Scientist: The target is a KTSC domain-containing protein from Enterobacterales, or possibly one domain of it: MERYKNLGGTSGVVCYEIAGDAITVEFQDGSAYLYNSMKPGLRAVQQMQQLASTGRGLNSFINTRVRKNYARKLR

The starting binder is this nanobody, numbered sequentially along the chain: QVQLVESGGGLVQAGGSLRLSCAVSGRTFSTNAVGWFRQAPGKEREFVATIWWRLGNTLYADSVKGRFTISRDTAKNMVFLQMNSLKIEDTALYYCAVNEDKFNSGYNKPEKYDYWGQGTQVTVSS

Here is the predicted structure of the unmutated complex.
């Protein structure tokens, strides 16, 4: 996984991994979630991939647009 | 369902130190983060510091960085705020608060916290 830059400074996201049309996100409790074209959908995943790479806004996007609409909890 | 009790407040001279404690009880198994906030008379509640319970990562307001240290004791369900180099501007009612939703963002925002203590007064004199 790659460390999230957290340029805003207040994020609950620790790291992420981009793979094709999916993203895995790890949170401050050590849990990790898979997001893909099925959940939350390709447009949302593409936005998440862009925000993750930028290092700003990923947690806010999850909070406001995605919530629990992940494909699978990995751990 | 979750109860928070702050302690350790008091009167202290500028430049002095004080250590606040927050006891977290009740249904504690869903605790994600614990924060300290403060409110001076006539002002809005202000973020001070947060600690994420599981991994122990921390976040500080710029105004307290280098002077305050947040820590936790997971065995005792306690959170502490060590306040050094206190200034008159640090005078406030200090609250601890619990967040239970890991998908929240903006852990410096009071509206993201689900349970609150009643506060402990810190008064810094010249």

All structures and binding outcomes here are computed predictions, not laboratory measurements.

The first variant combines L59->S and K102->L. In CDR2, the binder's L59 rests against target T10. In CDR3, K102 forms a salt bridge with target D29, hydrogen-bonds to S31 and Y33, and packs against F27, though it lies near the positive K73. I can only afford variants predicted to improve binding. Does this qualify?

Colleague: It doesn't; predicted binding falls sharply, and no reliable bound structure emerges. Leucine cannot supply lysine's charge or hydrogen bonds, which is the likelier problem, but the smaller serine may contribute too.

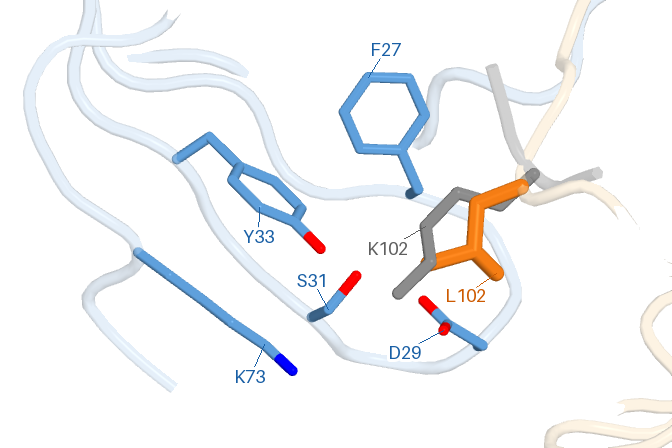
K102->L overlaid on the earlier pose, with the old side chain gray, the new one orange, and target F27, D29, S31, Y33 and K73 blue. These views use one predicted model apiece and draw its polar contacts as dashes; the text follows the consensus of the predictions, so the two can differ.

Scientist: The binder's N104, in CDR3, makes a backbone hydrogen bond to target N59. What does N104->K do to predicted affinity?

Colleague: Lowers it. The bond disappears, the lysine only grazes target N59, N63 and R67, and binder W52 loses contact with target G12. A backbone bond needs no particular side chain, so the loop may have shifted.

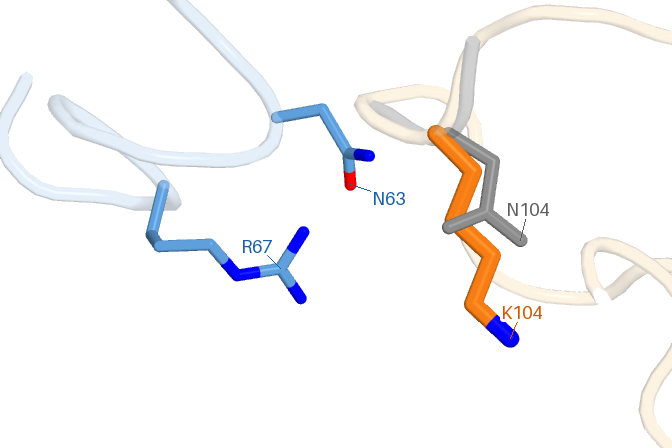
N104->K with target N63 and R67.

Scientist: The binder's F103, also in CDR3, nestles among target F27, Y33, I62, R67, K68 and Y70. Does F103->T enhance predicted binding?

Colleague: No, it reduces it greatly, leaving no dependable pose. Those aromatic rings and aliphatic stretches suit a large hydrophobic group, and threonine is probably too small and polar to fill the space.

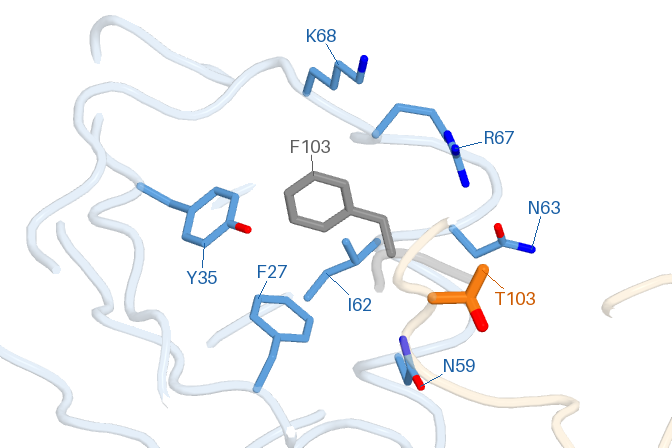
F103->T overlaid on the earlier pose, with target F27, Y35, N59, I62, N63, R67 and K68.

Scientist: Further along CDR3, the binder's N108 lies against target T10. With N108->Y, is predicted binding increased, decreased or unchanged?

Colleague: Decreased. Tyrosine still meets T10 but finds no new partner, while binder W52 loses target G12. The bulky ring may nudge the binder away from this target loop.

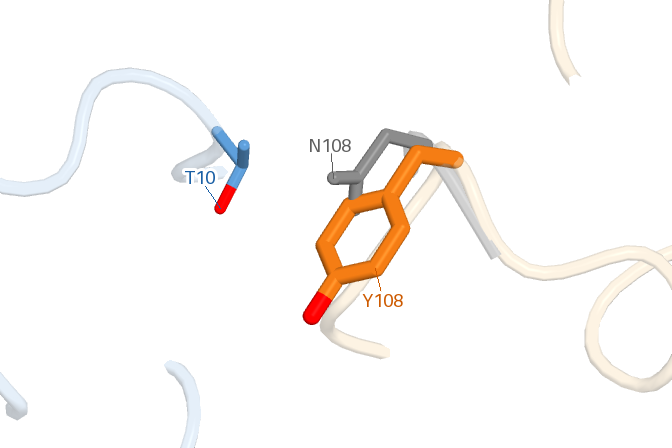
N108->Y with target T10.

Scientist: Back to binder N104 and its backbone bond with target N59. Is N104->R enhancing, neutral or detrimental for predicted affinity?

Colleague: Neutral. The bond survives, and binder F103 gains its own backbone bond to N59, without a clear benefit. Since arginine is tolerated, positive charge alone doesn't explain the lysine result.

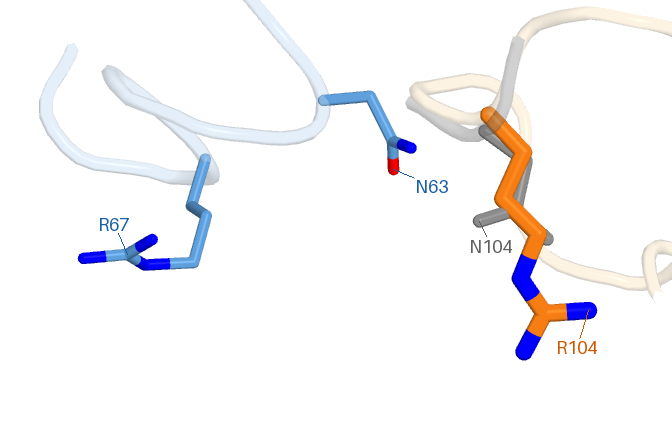
N104->R with target N63 and R67.

Scientist: The starting design is still the baseline, with F103 in its pocket, which includes target R67 and K68. Is F103->D predicted to bind less well?

Colleague: Yes, far less well, with no convincing bound arrangement. Nearby positive charges evidently don't compensate for the missing ring. As with threonine, lost hydrophobic packing is the likely cause, and burying a carboxylate would add to the cost.

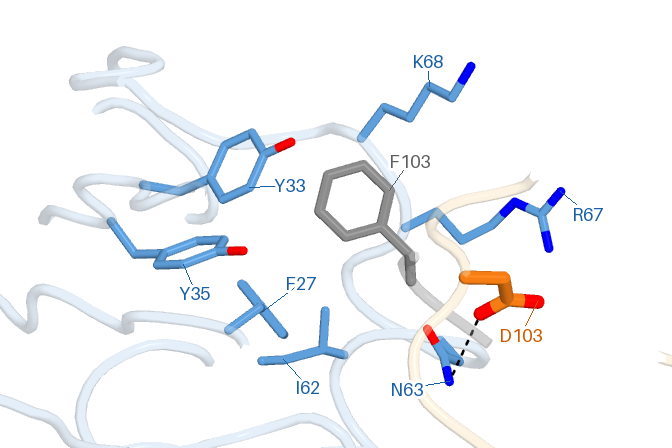
F103->D with target F27, Y33, Y35, I62, N63, R67 and K68.

Scientist: The binder's G106, in CDR3, only brushes target T10. Does G106->H earn a place in my budget for predicted improvements?

Colleague: It doesn't; predicted binding is about flat. Histidine skims target T10 and S60, so there seems to be room for it but little to grip.

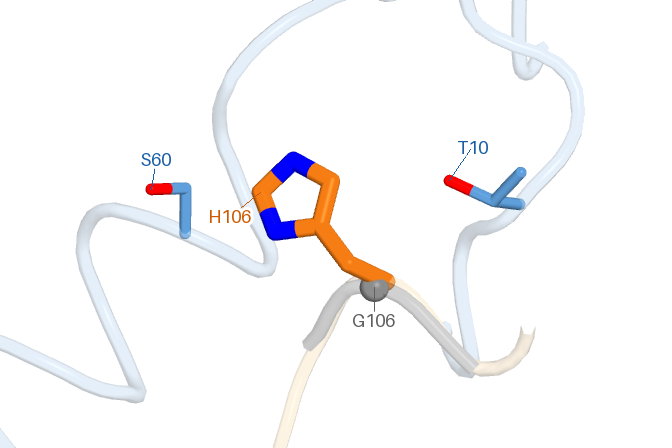
G106->H with target T10 and S60.

Scientist: In CDR2, the binder's W52 covers target S11, G12 and Q28, while K102 holds its polar network around target D29. What do W52->F and K102->G together do to predicted affinity?

Colleague: They lower it drastically, and the complex can't be placed with confidence. Glycine removes all of lysine's side-chain interactions and may loosen the loop, while phenylalanine offers a smaller ring. This pair can't separate those effects.

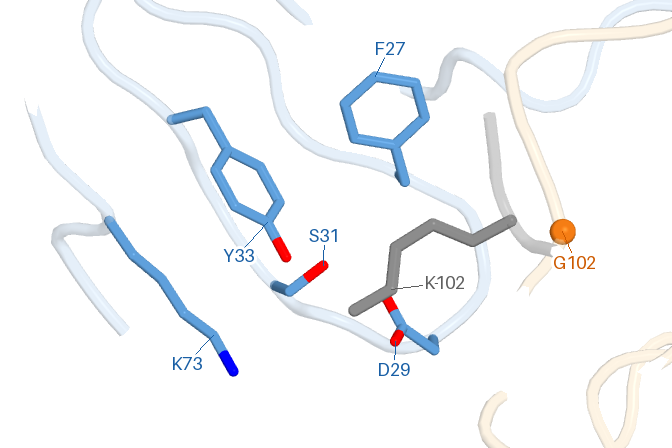
K102->G overlaid on the earlier pose, with target F27, D29, S31, Y33 and K73.

Scientist: Now W52->F comes with L55->R, replacing a CDR2 leucine that leans on target Q28. Does this variant enhance predicted binding?

Colleague: No, it reduces it. Phenylalanine keeps target Q28 but loses S11 and G12. Arginine trades Q28 for a salt bridge with E26 and contacts with D29 and G30. An exposed salt bridge may not repay the lost packing. The milder drop here also suggests that K102->G drove much of the previous one.

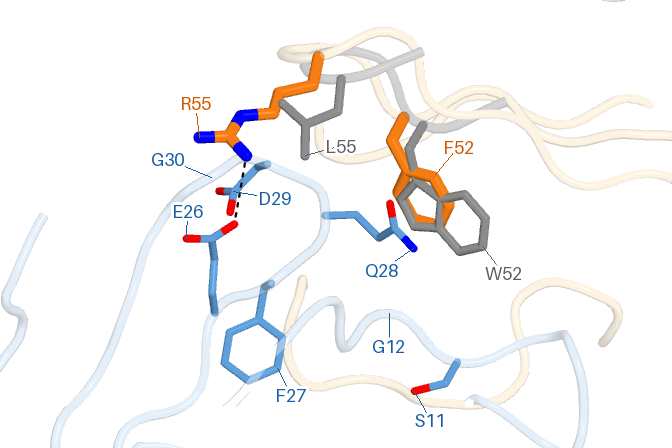
W52->F and L55->R with target S11, G12, E26, F27, Q28, D29 and G30.

Scientist: The binder's L59 touches target T10, and its S105, in CDR3, sits against target N59. How would you classify predicted binding with L59->I and S105->D?

Colleague: Increased, so this becomes the baseline. Isoleucine keeps the T10 contact. Aspartate packs against target N59 and S60 and hydrogen-bonds to N63, and binder F103 gains a backbone bond to N59. The carboxylate plausibly secures CDR3 against this target helix, though neither substitution is tested alone.

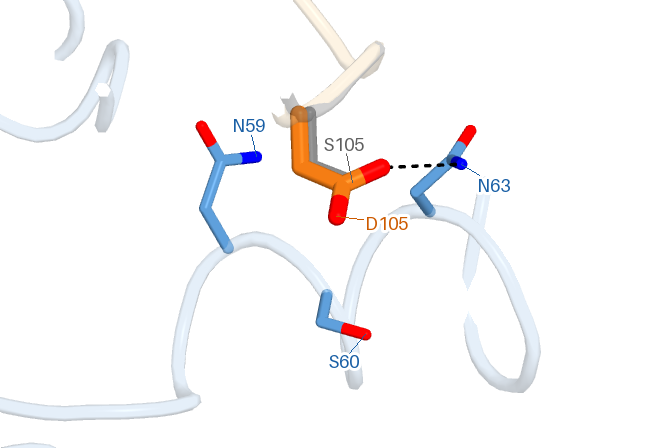
S105->D with target N59, S60 and N63.

Scientist: The binder's R54, in CDR2, rests on target D29. Is R54->H predicted to be enhancing, neutral or detrimental?

Colleague: Neutral. Histidine keeps that contact. Arginine makes no salt bridge there in the model, so its charge may have been contributing little.

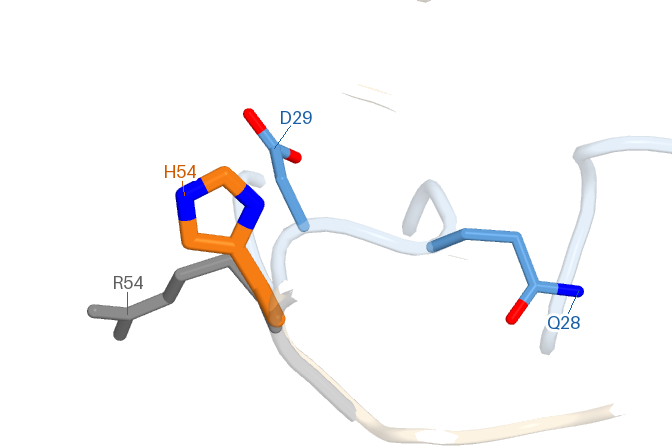
R54->H with target Q28 and D29.

Scientist: Next come K102->Y and G106->S, changing the binder lysine paired with target D29 and the glycine just within reach of target T10. Is predicted binding weaker than the baseline's?

Colleague: Yes, much weaker, with no trustworthy pose. Tyrosine can hydrogen-bond, but it is bulky and uncharged. Since position 106 tolerated histidine earlier, I suspect the loss of lysine more than the added serine.

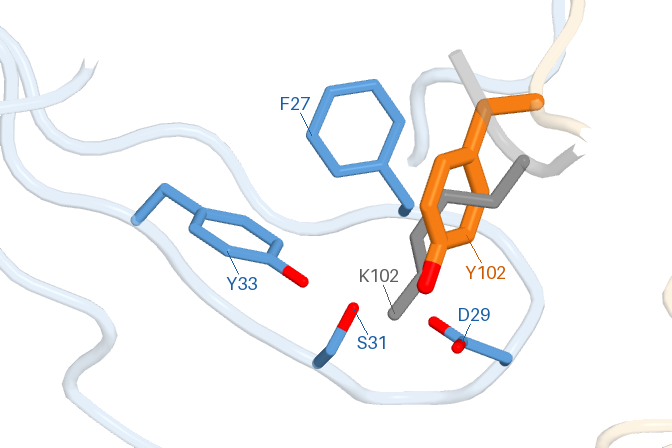
K102->Y overlaid on the earlier pose, with target F27, D29, S31 and Y33.

Scientist: Binder N108 still contacts target T10. On the current baseline, does N108->Y qualify as a predicted improvement?

Colleague: It doesn't; predicted binding goes down again. Tyrosine retains T10, but neighboring binder Y107 loses its backbone-to-backbone hydrogen bond with T10 and its packing on G12. Both times a G12 contact goes, consistent with the ring disturbing the fit along this loop.

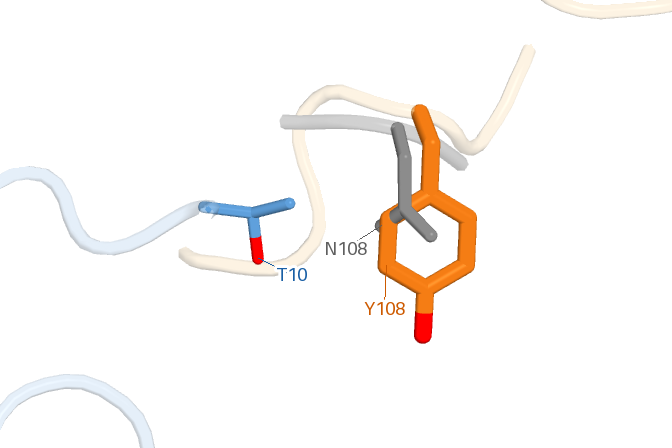
N108->Y with target T10.

Scientist: The binder's N32, in CDR1, is at the fringe of target D29, as G106 is of target T10. Tell me what N32->L with G106->L does to predicted affinity.

Colleague: Lowers it severely, and no credible complex is found. Such faint contacts don't explain that. Either leucine might upset the binder's own loop structure, but I can't say which.

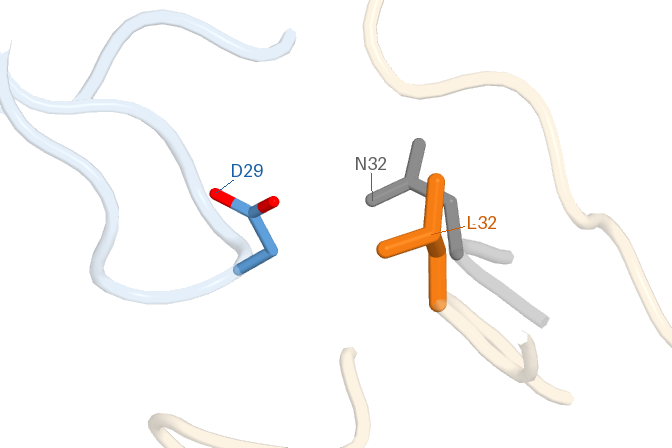
N32->L with target D29.

Scientist: Binder L55 leans on target Q28, and N104 has its backbone bond to target N59. Do L55->Y and N104->T enhance predicted binding?

Colleague: No, it is essentially unaltered. Tyrosine packs against target V14, Q28 and G30 and hydrogen-bonds to E26, and threonine keeps the backbone bond. However, binder K102 loses target F27, D105 loses its bond to N63, and Y107 loses its bond to T10. Gains in CDR2 may be cancelled by losses in CDR3.

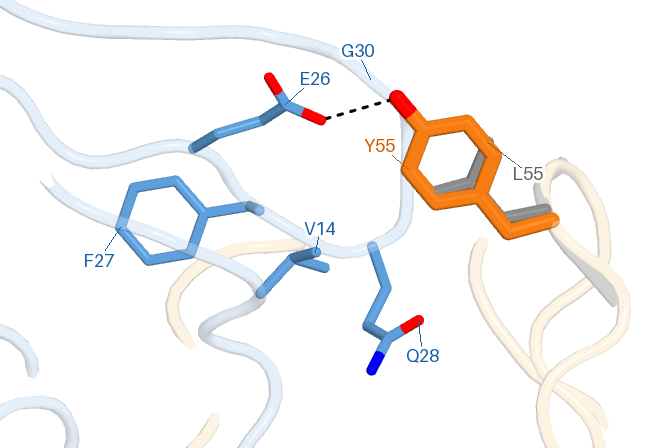
L55->Y with target V14, E26, F27, Q28 and G30.

Scientist: Take N104->K on the baseline carrying I59 and D105, where the asparagine still bonds to target N59 through the backbone. Is predicted binding increased, decreased or unchanged?

Colleague: Increased, and this is the new baseline. This time lysine preserves the backbone bond. It adds no contact, so the contacts don't explain the gain. Perhaps the adjacent D105 steadies the loop or balances the charge. The same substitution can evidently act differently once its surroundings change.

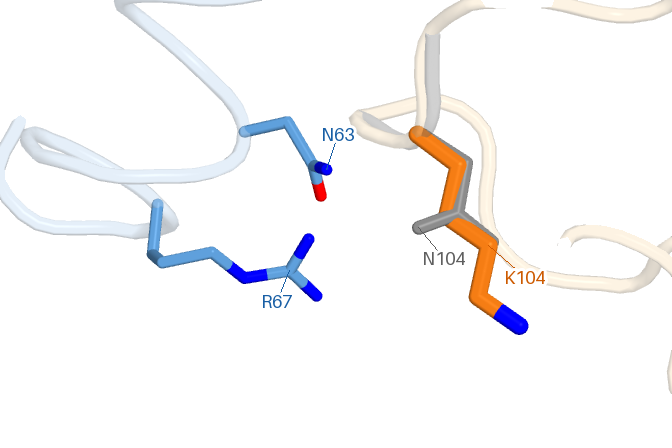
N104->K with target N63 and R67.

Scientist: Consider L55->R with K102->P, replacing the binder's leucine on target Q28 and its lysine among target F27, D29, S31 and Y33. Enhancing, neutral or detrimental for predicted affinity?

Colleague: Strongly detrimental. Arginine forms a salt bridge with target E26, packs against V14 and Q28, and hydrogen-bonds to Q28's backbone. Proline, though, only touches D29. Binder D101 also loses its salt bridge with target R67, and F103 its packing on R67. Proline probably both removes the polar anchor and distorts CDR3, although it isn't tested alone.

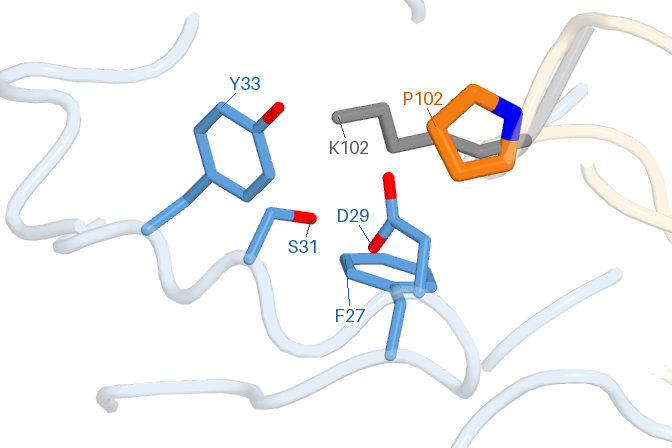
K102->P with target F27, D29, S31 and Y33.

Scientist: Which design comes out best overall?

Colleague: The one carrying L59->I, N104->K and S105->D. It is predicted to bind far better than the start, with moderate confidence in the modelled interface. Its sequence is: QVQLVESGGGLVQAGGSLRLSCAVSGRTFSTNAVGWFRQAPGKEREFVATIWWRLGNTIYADSVKGRFTISRDTAKNMVFLQMNSLKIEDTALYYCAVNEDKFKDGYNKPEKYDYWGQGTQVTVSS

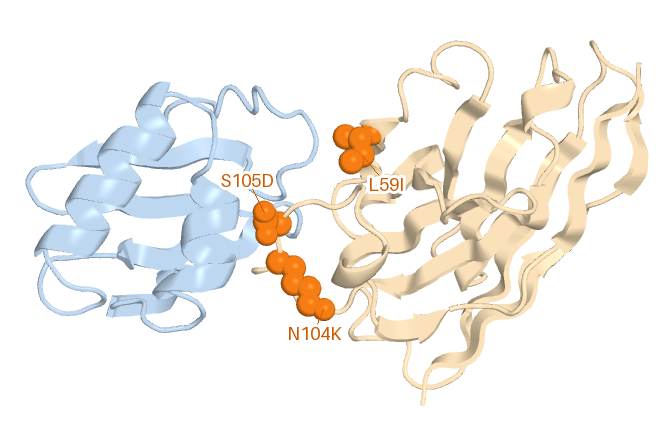
The final complex, with the target pale blue, the binder pale orange and the side chains that differ from the start as orange spheres.

Scientist: So what does this target want from a binder?

Colleague: The predictions favor a CDR3 anchored by F103, whose aromatic ring fills the pocket around target F27, Y33 and I62, and by K102, whose long, positive side chain reaches target D29, S31 and Y33. Every variant replacing either fares far worse, though the lysine is never changed alone. Beside them, binder D101 pairs with target R67.

Along the target helix, they favor backbone bonds to N59 and a hydrogen-bond acceptor, D105, facing N63. Lysine at binder position 104 helps only with I59 and D105 present. Around target T10, G12 and Q28, the favored design keeps broad rings at W52 and Y107, a hydrophobic I59, a compact N108, and N57's hydrogen bond to Q28. Binder positions 54 and 106 each accept histidine without gain.

The predictions argue against small polar or charged residues at binder position 103, tyrosine at 108, and leucines at 32 and 106 together. They also discourage reaching for target E26 at the expense of existing contacts, since no variant that does so improves predicted binding.